Designing a nanobody against nicotinamide-nucleotide adenylyltransferase

The nanobody covers a patch of helices and loops on nicotinamide-nucleotide adenylyltransferase, where aromatic and aliphatic side chains lie among several lysines, an arginine and an aspartate.

Target sequence: MKGLYWGRFNPPHKGHIKLVKKILSEINSLIIAVGSARHKNTKRDPFDGKERAKMLKAYLKEEGFDMKKIKIVPVPNGKSMYSSVKNVFRLCPKFDVMYADKETIIKLVNKKVEIRKIKRTGKISSTKIRDAIAKDNKWENLTGKSTAKIIRKLNGIERIKESYGK

Starting nanobody: QVQLQESGGGLVQAGGSLRLSCAASGSDFFPLYMGWYRQAPGKQRELVAAIKWNDRTKYANSVKGRFTISRDNAANTVYLQMNSLKPEDTAVYYCNVYALIPGNKSEDYWGQGTQVTVSS

In silico complex, binder last:
């Protein structure tokens, strides 16, 4: 059974890793669709999909995941939710089950696509990481060492501050 | 939105073969599911065969080994190859497409039906 997990990962964080561990306890392999792949240098999307996919790949390796079981696919947004969902189906390898938390996506496809609802728990979010970076607060403990290293290598601290108007 | 054009029905002798086609067309949609249903006189409409966007198929037990569903993704067309036809396969066959459409919707579409008659 192959699953799909669709998120932005901007940047990836410990909460994402916890969820990937849970998903892979239920299924054999996972496609991770990295959404909004062409967006970059904005407050919400400081890094593009290729940059985020690189971070996520390095982080998953750091955490000891079997990378043969994981495929990471950058997926650009369409002009609407319909177009964005269609992009997932067009651009990703075929899958059996979608892991989703947005009710609007669930209602759109659940009649013919198996959906498993995901529950985000804990206090970590990509927004908290971006906010902490912009405020010069501690942030590296919210993500992996490899993600933090890539963020610094990309001049990511300055890129995020600039997107906040600093 | 989505228009379905069915073809391939007709009269055939028992043991014969037919191939049904259903072309789905429209300005903007994505088919998640394409299938064939049938309805004999006095009976409920029943699933014959279906194929999902991920190429997984399902067949009614009564047609397994005799019927094959396939599709052409580029043409949004679904086919039903019906071999070793029996008189009990006589029915109106309906194409069904379940598709994503603009406006954050997904909907079922049905063809007009094509008669398949199998004589003994």
């Amino acid at each position: 059974m192959k699953g799909l997990y669709w998120g932005r990962f901007n940047p990836p964080h410990k909460g994402h890793i916890k969820l990937v561990k849970k998903i892979l306890s239920e299924i054999n392999s996972l496609i991770i669709a990295v959404g909004s792949a062409r967006h970059k240098n904005t407050k919400r999307d400081p890094f593009d999909g290729k940059e985020r996919a690189k971070m996520l790949k390095a982080y998953l390796k750091e955490e000891g995941f079997d990378m043969k079981k994981i495929k990471i696919v950058p997926v650009p947004n369409g002009k609407s939710m319909y177009s964005s969902v269609k992009n997932v189906f067009r651009l990703c390898p075929k899958f059996d089950v979608m892991y989703a938390d947005k009710e609007t996506i669930i209602k759109l496809v659940n009649k013919k696509v198996e959906i498993r609802k995901i529950k985000r728990t804990g206090k970590i979010s990509s927004t908290k990481i971006r906010d902490a970076i912009a405020k010069d607060n501690k942030w590296e403990n919210l993500t992996g060492k490899s993600t933090a290293k890539i963020i610094r290598k990309l001049n990511g601290i300055e890129r995020i501050k600039e997107s906040y108007g600093k | 939105q989505v228009q379905l054009q069915e073809s391939g029905g007709g009269l055939v002798q028992a043991g014969g073969s037919l191939r049904l086609s259903c072309a789905a067309s429209g300005s903007d949609f994505f088919p998640l599911y394409m299938g064939w249903y049938r309805q004999a006189p006095g009976k409920q409409r029943e699933l014959v065969a279906a194929i999902k966007w991920n190429d997984r198929t399902k067949y009614a037990n009564s047609v397994k080994g005799r019927f094959t569903i396939s599709r052409d993704n580029a043409a949004n067309t679904v086919y039903l190859q019906m071999n070793s036809l029996k008189p009990e396969d006589t029915a109106v066959y309906y194409c069904n497409v379940y598709a994503l459409i603009p406006g954050n919707k997904s909907e079922d579409y049905w063809g007009q039906g094509t008669q398949v008659t199998v004589s003994s």

All structures and effects described here are computed, and none has been confirmed by experiment. Numbering is sequential along each chain and follows no antibody scheme.

At the start, the binder's CDR1 loop lies against target Tyr82, Lys86 and Phe89, CDR2 reaches the target loop from Lys94 to Asp96, and CDR3 spans target Met81, Leu108, Lys111 and Lys112. Every substitution is in the binder, and each trial is built on and compared with the best design so far.

Q: What does Ser106→Asp in CDR3 do?

A: It is predicted to impair binding severely. Serine rests against target Leu108 and hydrogen-bonds to its backbone, whereas the aspartate variant cannot be placed reliably on the target. A carboxylate probably suits this spot poorly because it is costly to bury and cannot donate a hydrogen bond. Serine stays.

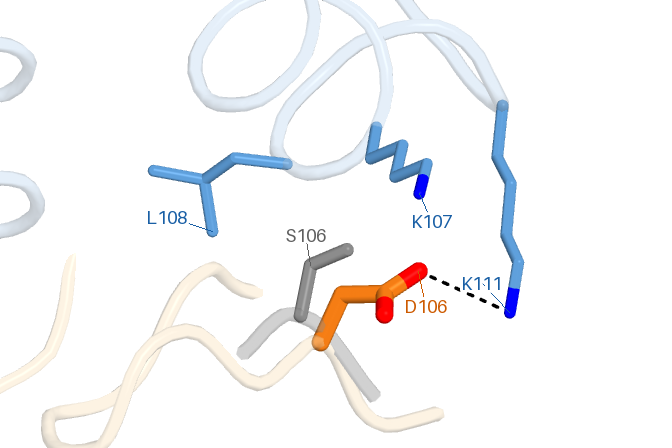
Ser106→Asp near target Lys107, Leu108 and Lys111, with the old side chain gray, the new one orange and target residues blue. Here and below, any dashes link polar atoms that lie close in one sampled model; some don't hold up in repeat predictions, and the text doesn't count them.

Q: How does Met34→Ala in CDR1 fare?

A: Computed binding goes up, and alanine is carried forward. Neither residue makes a lasting contact with the target, and binder Leu100 even loses its contact with target Phe89, so the contacts do not explain the gain.

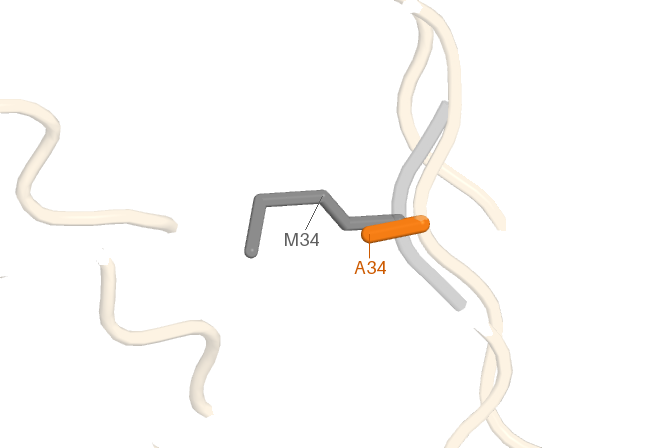
Met34→Ala, with no target residue near enough to be drawn.

Q: What follows from Phe29→Glu/Tyr33→Glu/Trp53→Ile/Pro102→Ile, spread over all three CDRs?

A: Predicted binding is greatly reduced, and the set is dropped. Beforehand, binder Phe29 and Pro102 meet target Tyr82, binder Tyr33 lies against target Lys112, and binder Trp53 covers target Phe89, Lys94, Phe95 and Val113. Afterward, no dependable arrangement of the complex emerges. Losing so much aromatic surface is a plausible cause, but no single substitution can be blamed.

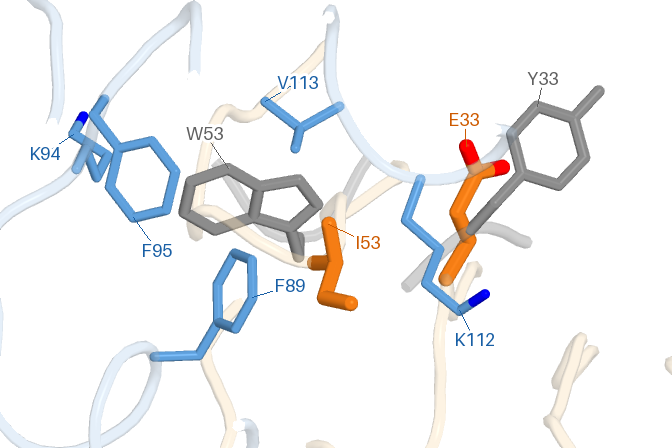
Trp53→Ile and Tyr33→Glu with target Phe89, Lys94, Phe95, Lys112 and Val113.

Q: What about Phe30→Tyr/Arg56→Val/Tyr98→Ser/Ser106→Tyr, also across the three CDRs?

A: The set is predicted to destabilize the complex greatly and is discarded. Binder position 30 still meets target Lys86 and Phe89, but position 56 loses its salt bridge to target Asp96. Binder Ser98 only grazes target Lys112, where tyrosine lies against both Lys111 and Lys112. Binder Tyr106 trades target Leu108 for Lys112, and the salt bridge from binder Asp108 to target Lys111 disappears. Any of these losses may contribute.

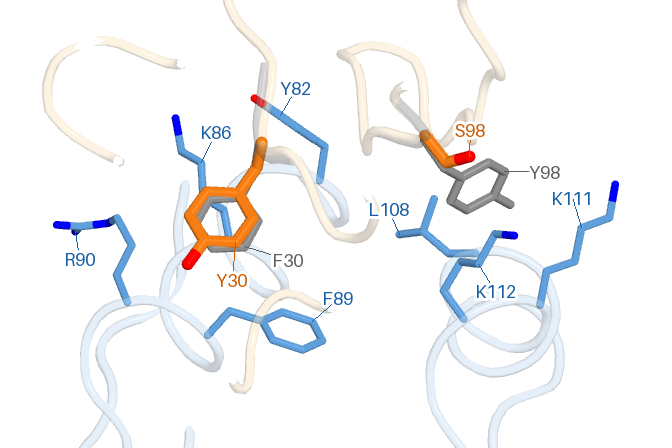
Phe30→Tyr and Tyr98→Ser with target residues including Lys86, Phe89, Lys111 and Lys112.

Q: What happens with Tyr98→Met alone, in CDR3?

A: Computed binding goes down, so tyrosine remains. Methionine still touches target Lys111 and Lys112, although binder Asp108 loses its salt bridge to the former. A flat ring may support the lysines' hydrocarbon stems better than a flexible chain does.

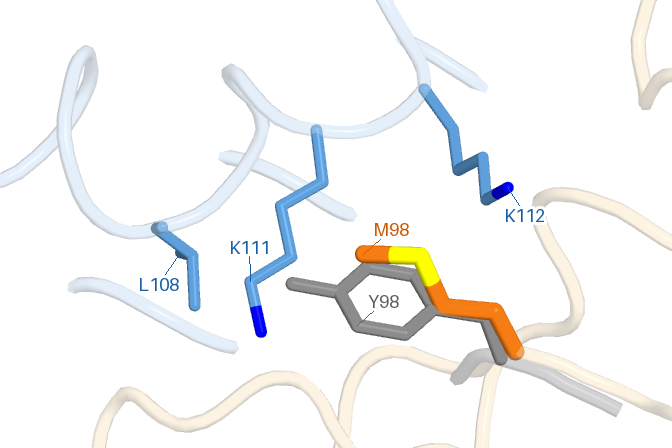
Tyr98→Met beside target Leu108, Lys111 and Lys112.

Q: What is the effect of Lys52→Tyr in CDR2?

A: It is predicted to improve binding and joins the best design so far. At this stage the lysine only brushes target Lys112, and tyrosine does the same. Removing a positive charge near a lysine-rich surface may ease repulsion, though the contacts themselves show no cause.

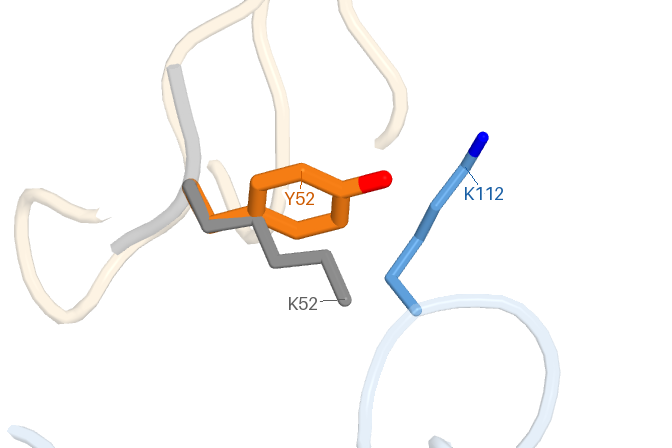
Lys52→Tyr beside target Lys112.

Q: How does Leu100→Met in CDR3 affect the complex?

A: Predicted binding is essentially unchanged, and leucine stays. Leucine contacts target Tyr82 and Leu108, while the longer methionine also reaches Val85 and Phe89. The wider reach brings no clear benefit, perhaps because a flexible chain costs more to hold still.

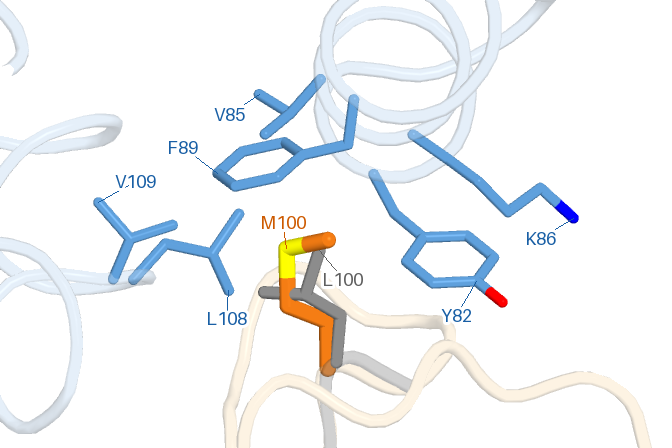
Leu100→Met among target Tyr82, Val85, Lys86, Phe89, Leu108 and Val109.

Q: And Ile101→Leu, next along the loop?

A: The swap is predicted to be harmless but no real help, and it is not kept. Both isomers merely skim target Tyr82, so their different branching probably matters little.

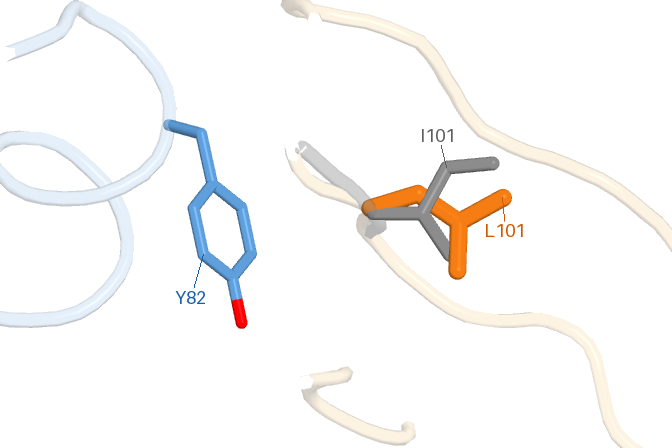
Ile101→Leu beside target Tyr82.

Q: What comes of Leu32→Val in CDR1?

A: Computed binding falls sharply, and leucine is retained. It nestles against target Phe89, Val109 and Lys112, whereas valine makes only glancing contact with Lys112 and Val113. Valine seems too short to fill this largely hydrophobic space, and a new contact between binder Leu100 and target Val109 does not compensate.

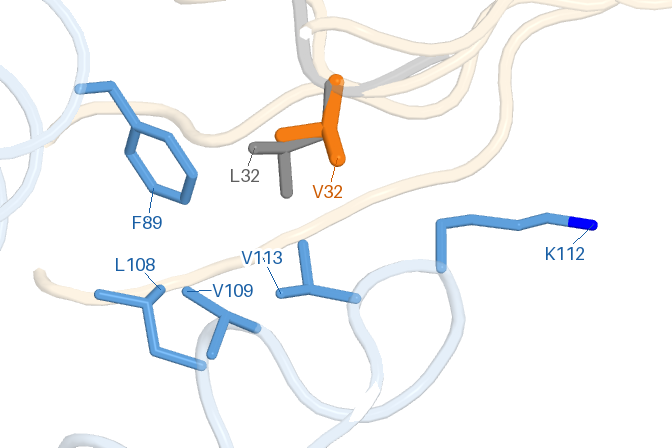
Leu32→Val among target Phe89, Leu108, Val109, Lys112 and Val113.

Q: How does Leu100→Met/Ile101→Leu/Gly103→Asp/Asn104→Met in CDR3 turn out?

A: It is predicted to stabilize the complex, and all four substitutions are carried forward. Binder Met100 gives up target Tyr82, keeps Leu108 and adds Val85 and Phe89. Binder Met104 loses asparagine's hydrogen bond to the backbone of target Tyr82 but lies against Met81, Tyr82 and Leu108. Binder position 101 stays marginal, and 103 has no stable contact before or after. Fuller hydrophobic coverage of the helices may explain the gain. Since the first two substitutions are neutral alone, it likely needs one of the others or the combination.

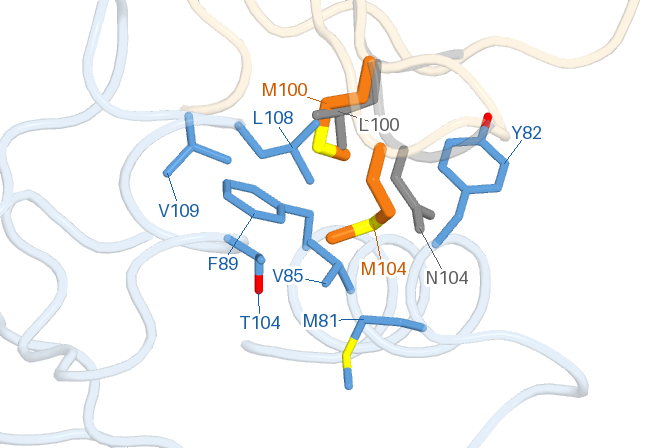
Leu100→Met and Asn104→Met with target residues including Met81, Tyr82, Val85, Phe89 and Leu108.

Q: What does Asp28→Glu/Tyr52→Glu/Asn54→Tyr/Pro102→Ile do across the three CDRs?

A: It is predicted to be very harmful and is set aside. Binder Glu28 keeps the salt bridge to target Lys86 but loses the hydrogen bond to Tyr82, which binder position 102 still touches. Binder Tyr54 loses the hydrogen bond to the backbone of target Phe95. Binder Leu32 also parts from target Val109 and Lys112, and binder Asp55 loses its salt bridge to target Lys94. New contacts, including a salt bridge from binder Glu52 to target Lys112, apparently cannot offset this, though the individual effects remain unresolved.

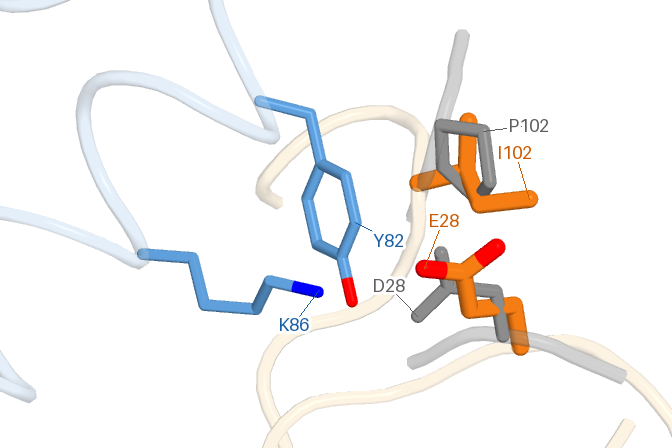
Asp28→Glu and Pro102→Ile with target Tyr82 and Lys86.

Q: What results from Tyr98→Glu in CDR3?

A: Predicted binding is much reduced, so tyrosine stays. Glutamate forms a salt bridge with target Lys112 but leaves Lys111. Binder Ser106 also loses hold of target Leu108, and binder Phe29 loses its backbone hydrogen bond to target Tyr82. Taken with the methionine and serine variants, this suggests that the ring's shape matters more here than a complementary charge.

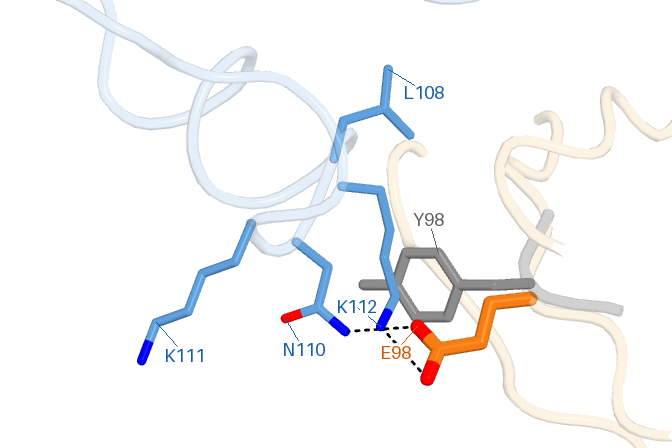
Tyr98→Glu near target Leu108, Asn110, Lys111 and Lys112.

Q: How does Asp28→Asn in CDR1 fare?

A: It is predicted to impair binding and is not adopted. Aspartate hydrogen-bonds to target Tyr82 and pairs with Lys86, while the neutral asparagine hardly reaches Tyr82. Contacts shift elsewhere too, with binder Phe29 and Ser106 losing their hydrogen bonds. The negative charge probably helps anchor CDR1.

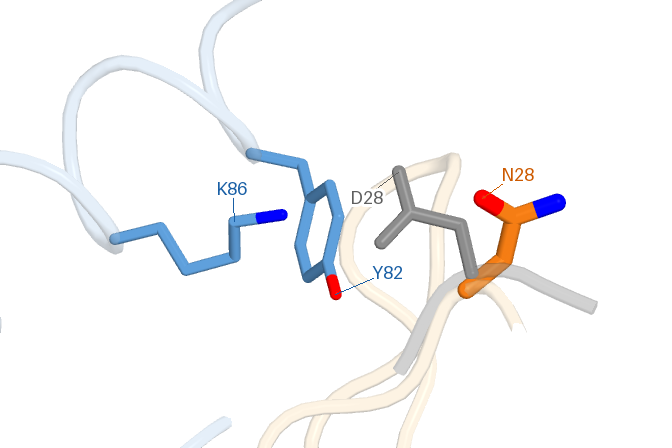
Asp28→Asn beside target Tyr82 and Lys86.

Q: What happens with Met100→Leu/Leu101→Thr/Asp103→Ser/Met104→Asn in CDR3?

A: Computed binding goes down, and the best design so far stands. Binder Leu100 regains target Tyr82 but loses Val85 and Phe89. Binder Asn104 recovers its hydrogen bond to the target backbone but loses target Leu108. Binder positions 101 and 103 remain peripheral, so thinner hydrophobic coverage is a reasonable, though unisolated, explanation. The return of the salt bridge between binder Asp108 and target Lys111 does not rescue the design.

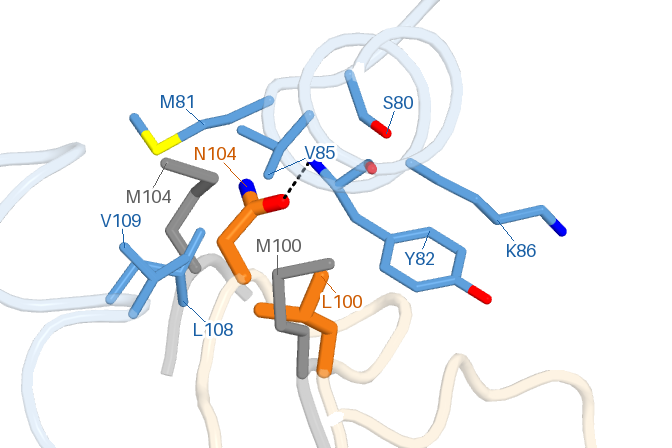
Met100→Leu and Met104→Asn with target residues including Met81, Tyr82, Val85 and Leu108.

Q: What is the effect of Asn54→Ser in CDR2?

A: It is predicted to destabilize the complex, so asparagine is kept. Asparagine leans on target Lys94 and hydrogen-bonds to the backbone of Phe95, whereas serine bonds to target Asp96 instead. Binder Phe29, Leu32 and Trp53 also lose contacts, suggesting that the bond to the backbone helps seat the nanobody.

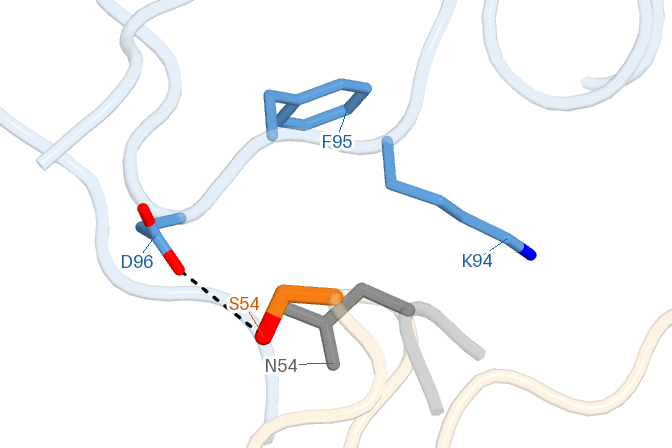
Asn54→Ser beside target Lys94, Phe95 and Asp96.

The best design overall carries Met34→Ala/Lys52→Tyr/Leu100→Met/Ile101→Leu/Gly103→Asp/Asn104→Met. Its predicted binding is greatly improved over the start, and its interface is modelled with confidence.

Final nanobody: QVQLQESGGGLVQAGGSLRLSCAASGSDFFPLYAGWYRQAPGKQRELVAAIYWNDRTKYANSVKGRFTISRDNAANTVYLQMNSLKPEDTAVYYCNVYAMLPDMKSEDYWGQGTQVTVSS

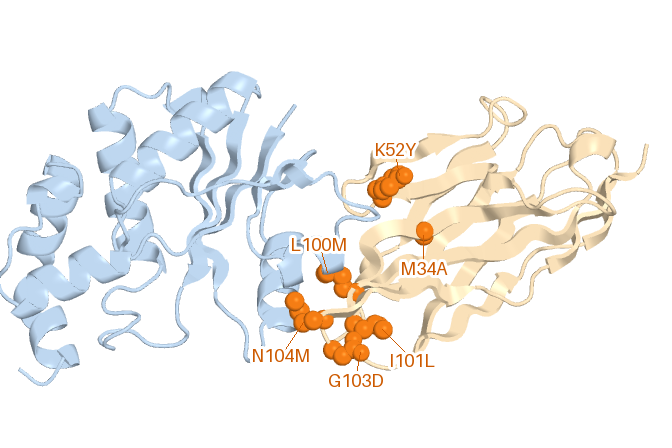
The whole final complex, with the target pale blue, the binder pale orange and side chains that differ from the start as orange spheres.

The predictions favor a binder that covers the target's hydrophobic helix surfaces, using Leu32, Met100 and Met104 alongside aromatic Phe30 and Trp53. Around these they favor well-placed polar groups: binder Asp28 at target Tyr82 and Lys86, binder Asn54 at the backbone of target Phe95, and binder Ser106 at the backbone of target Leu108. Near target Lys111 and Lys112, they prefer tyrosine at binder positions 98 and 52. Alanine at binder position 34 is also favored, for reasons the contacts leave open.

They argue against shortening binder Leu32, replacing the ring of Tyr98, neutralizing Asp28, exchanging Asn54 for serine or putting aspartate at position 106. Although this surface is rich in lysines, an added salt bridge is not expected to make up for lost packing and hydrogen bonds.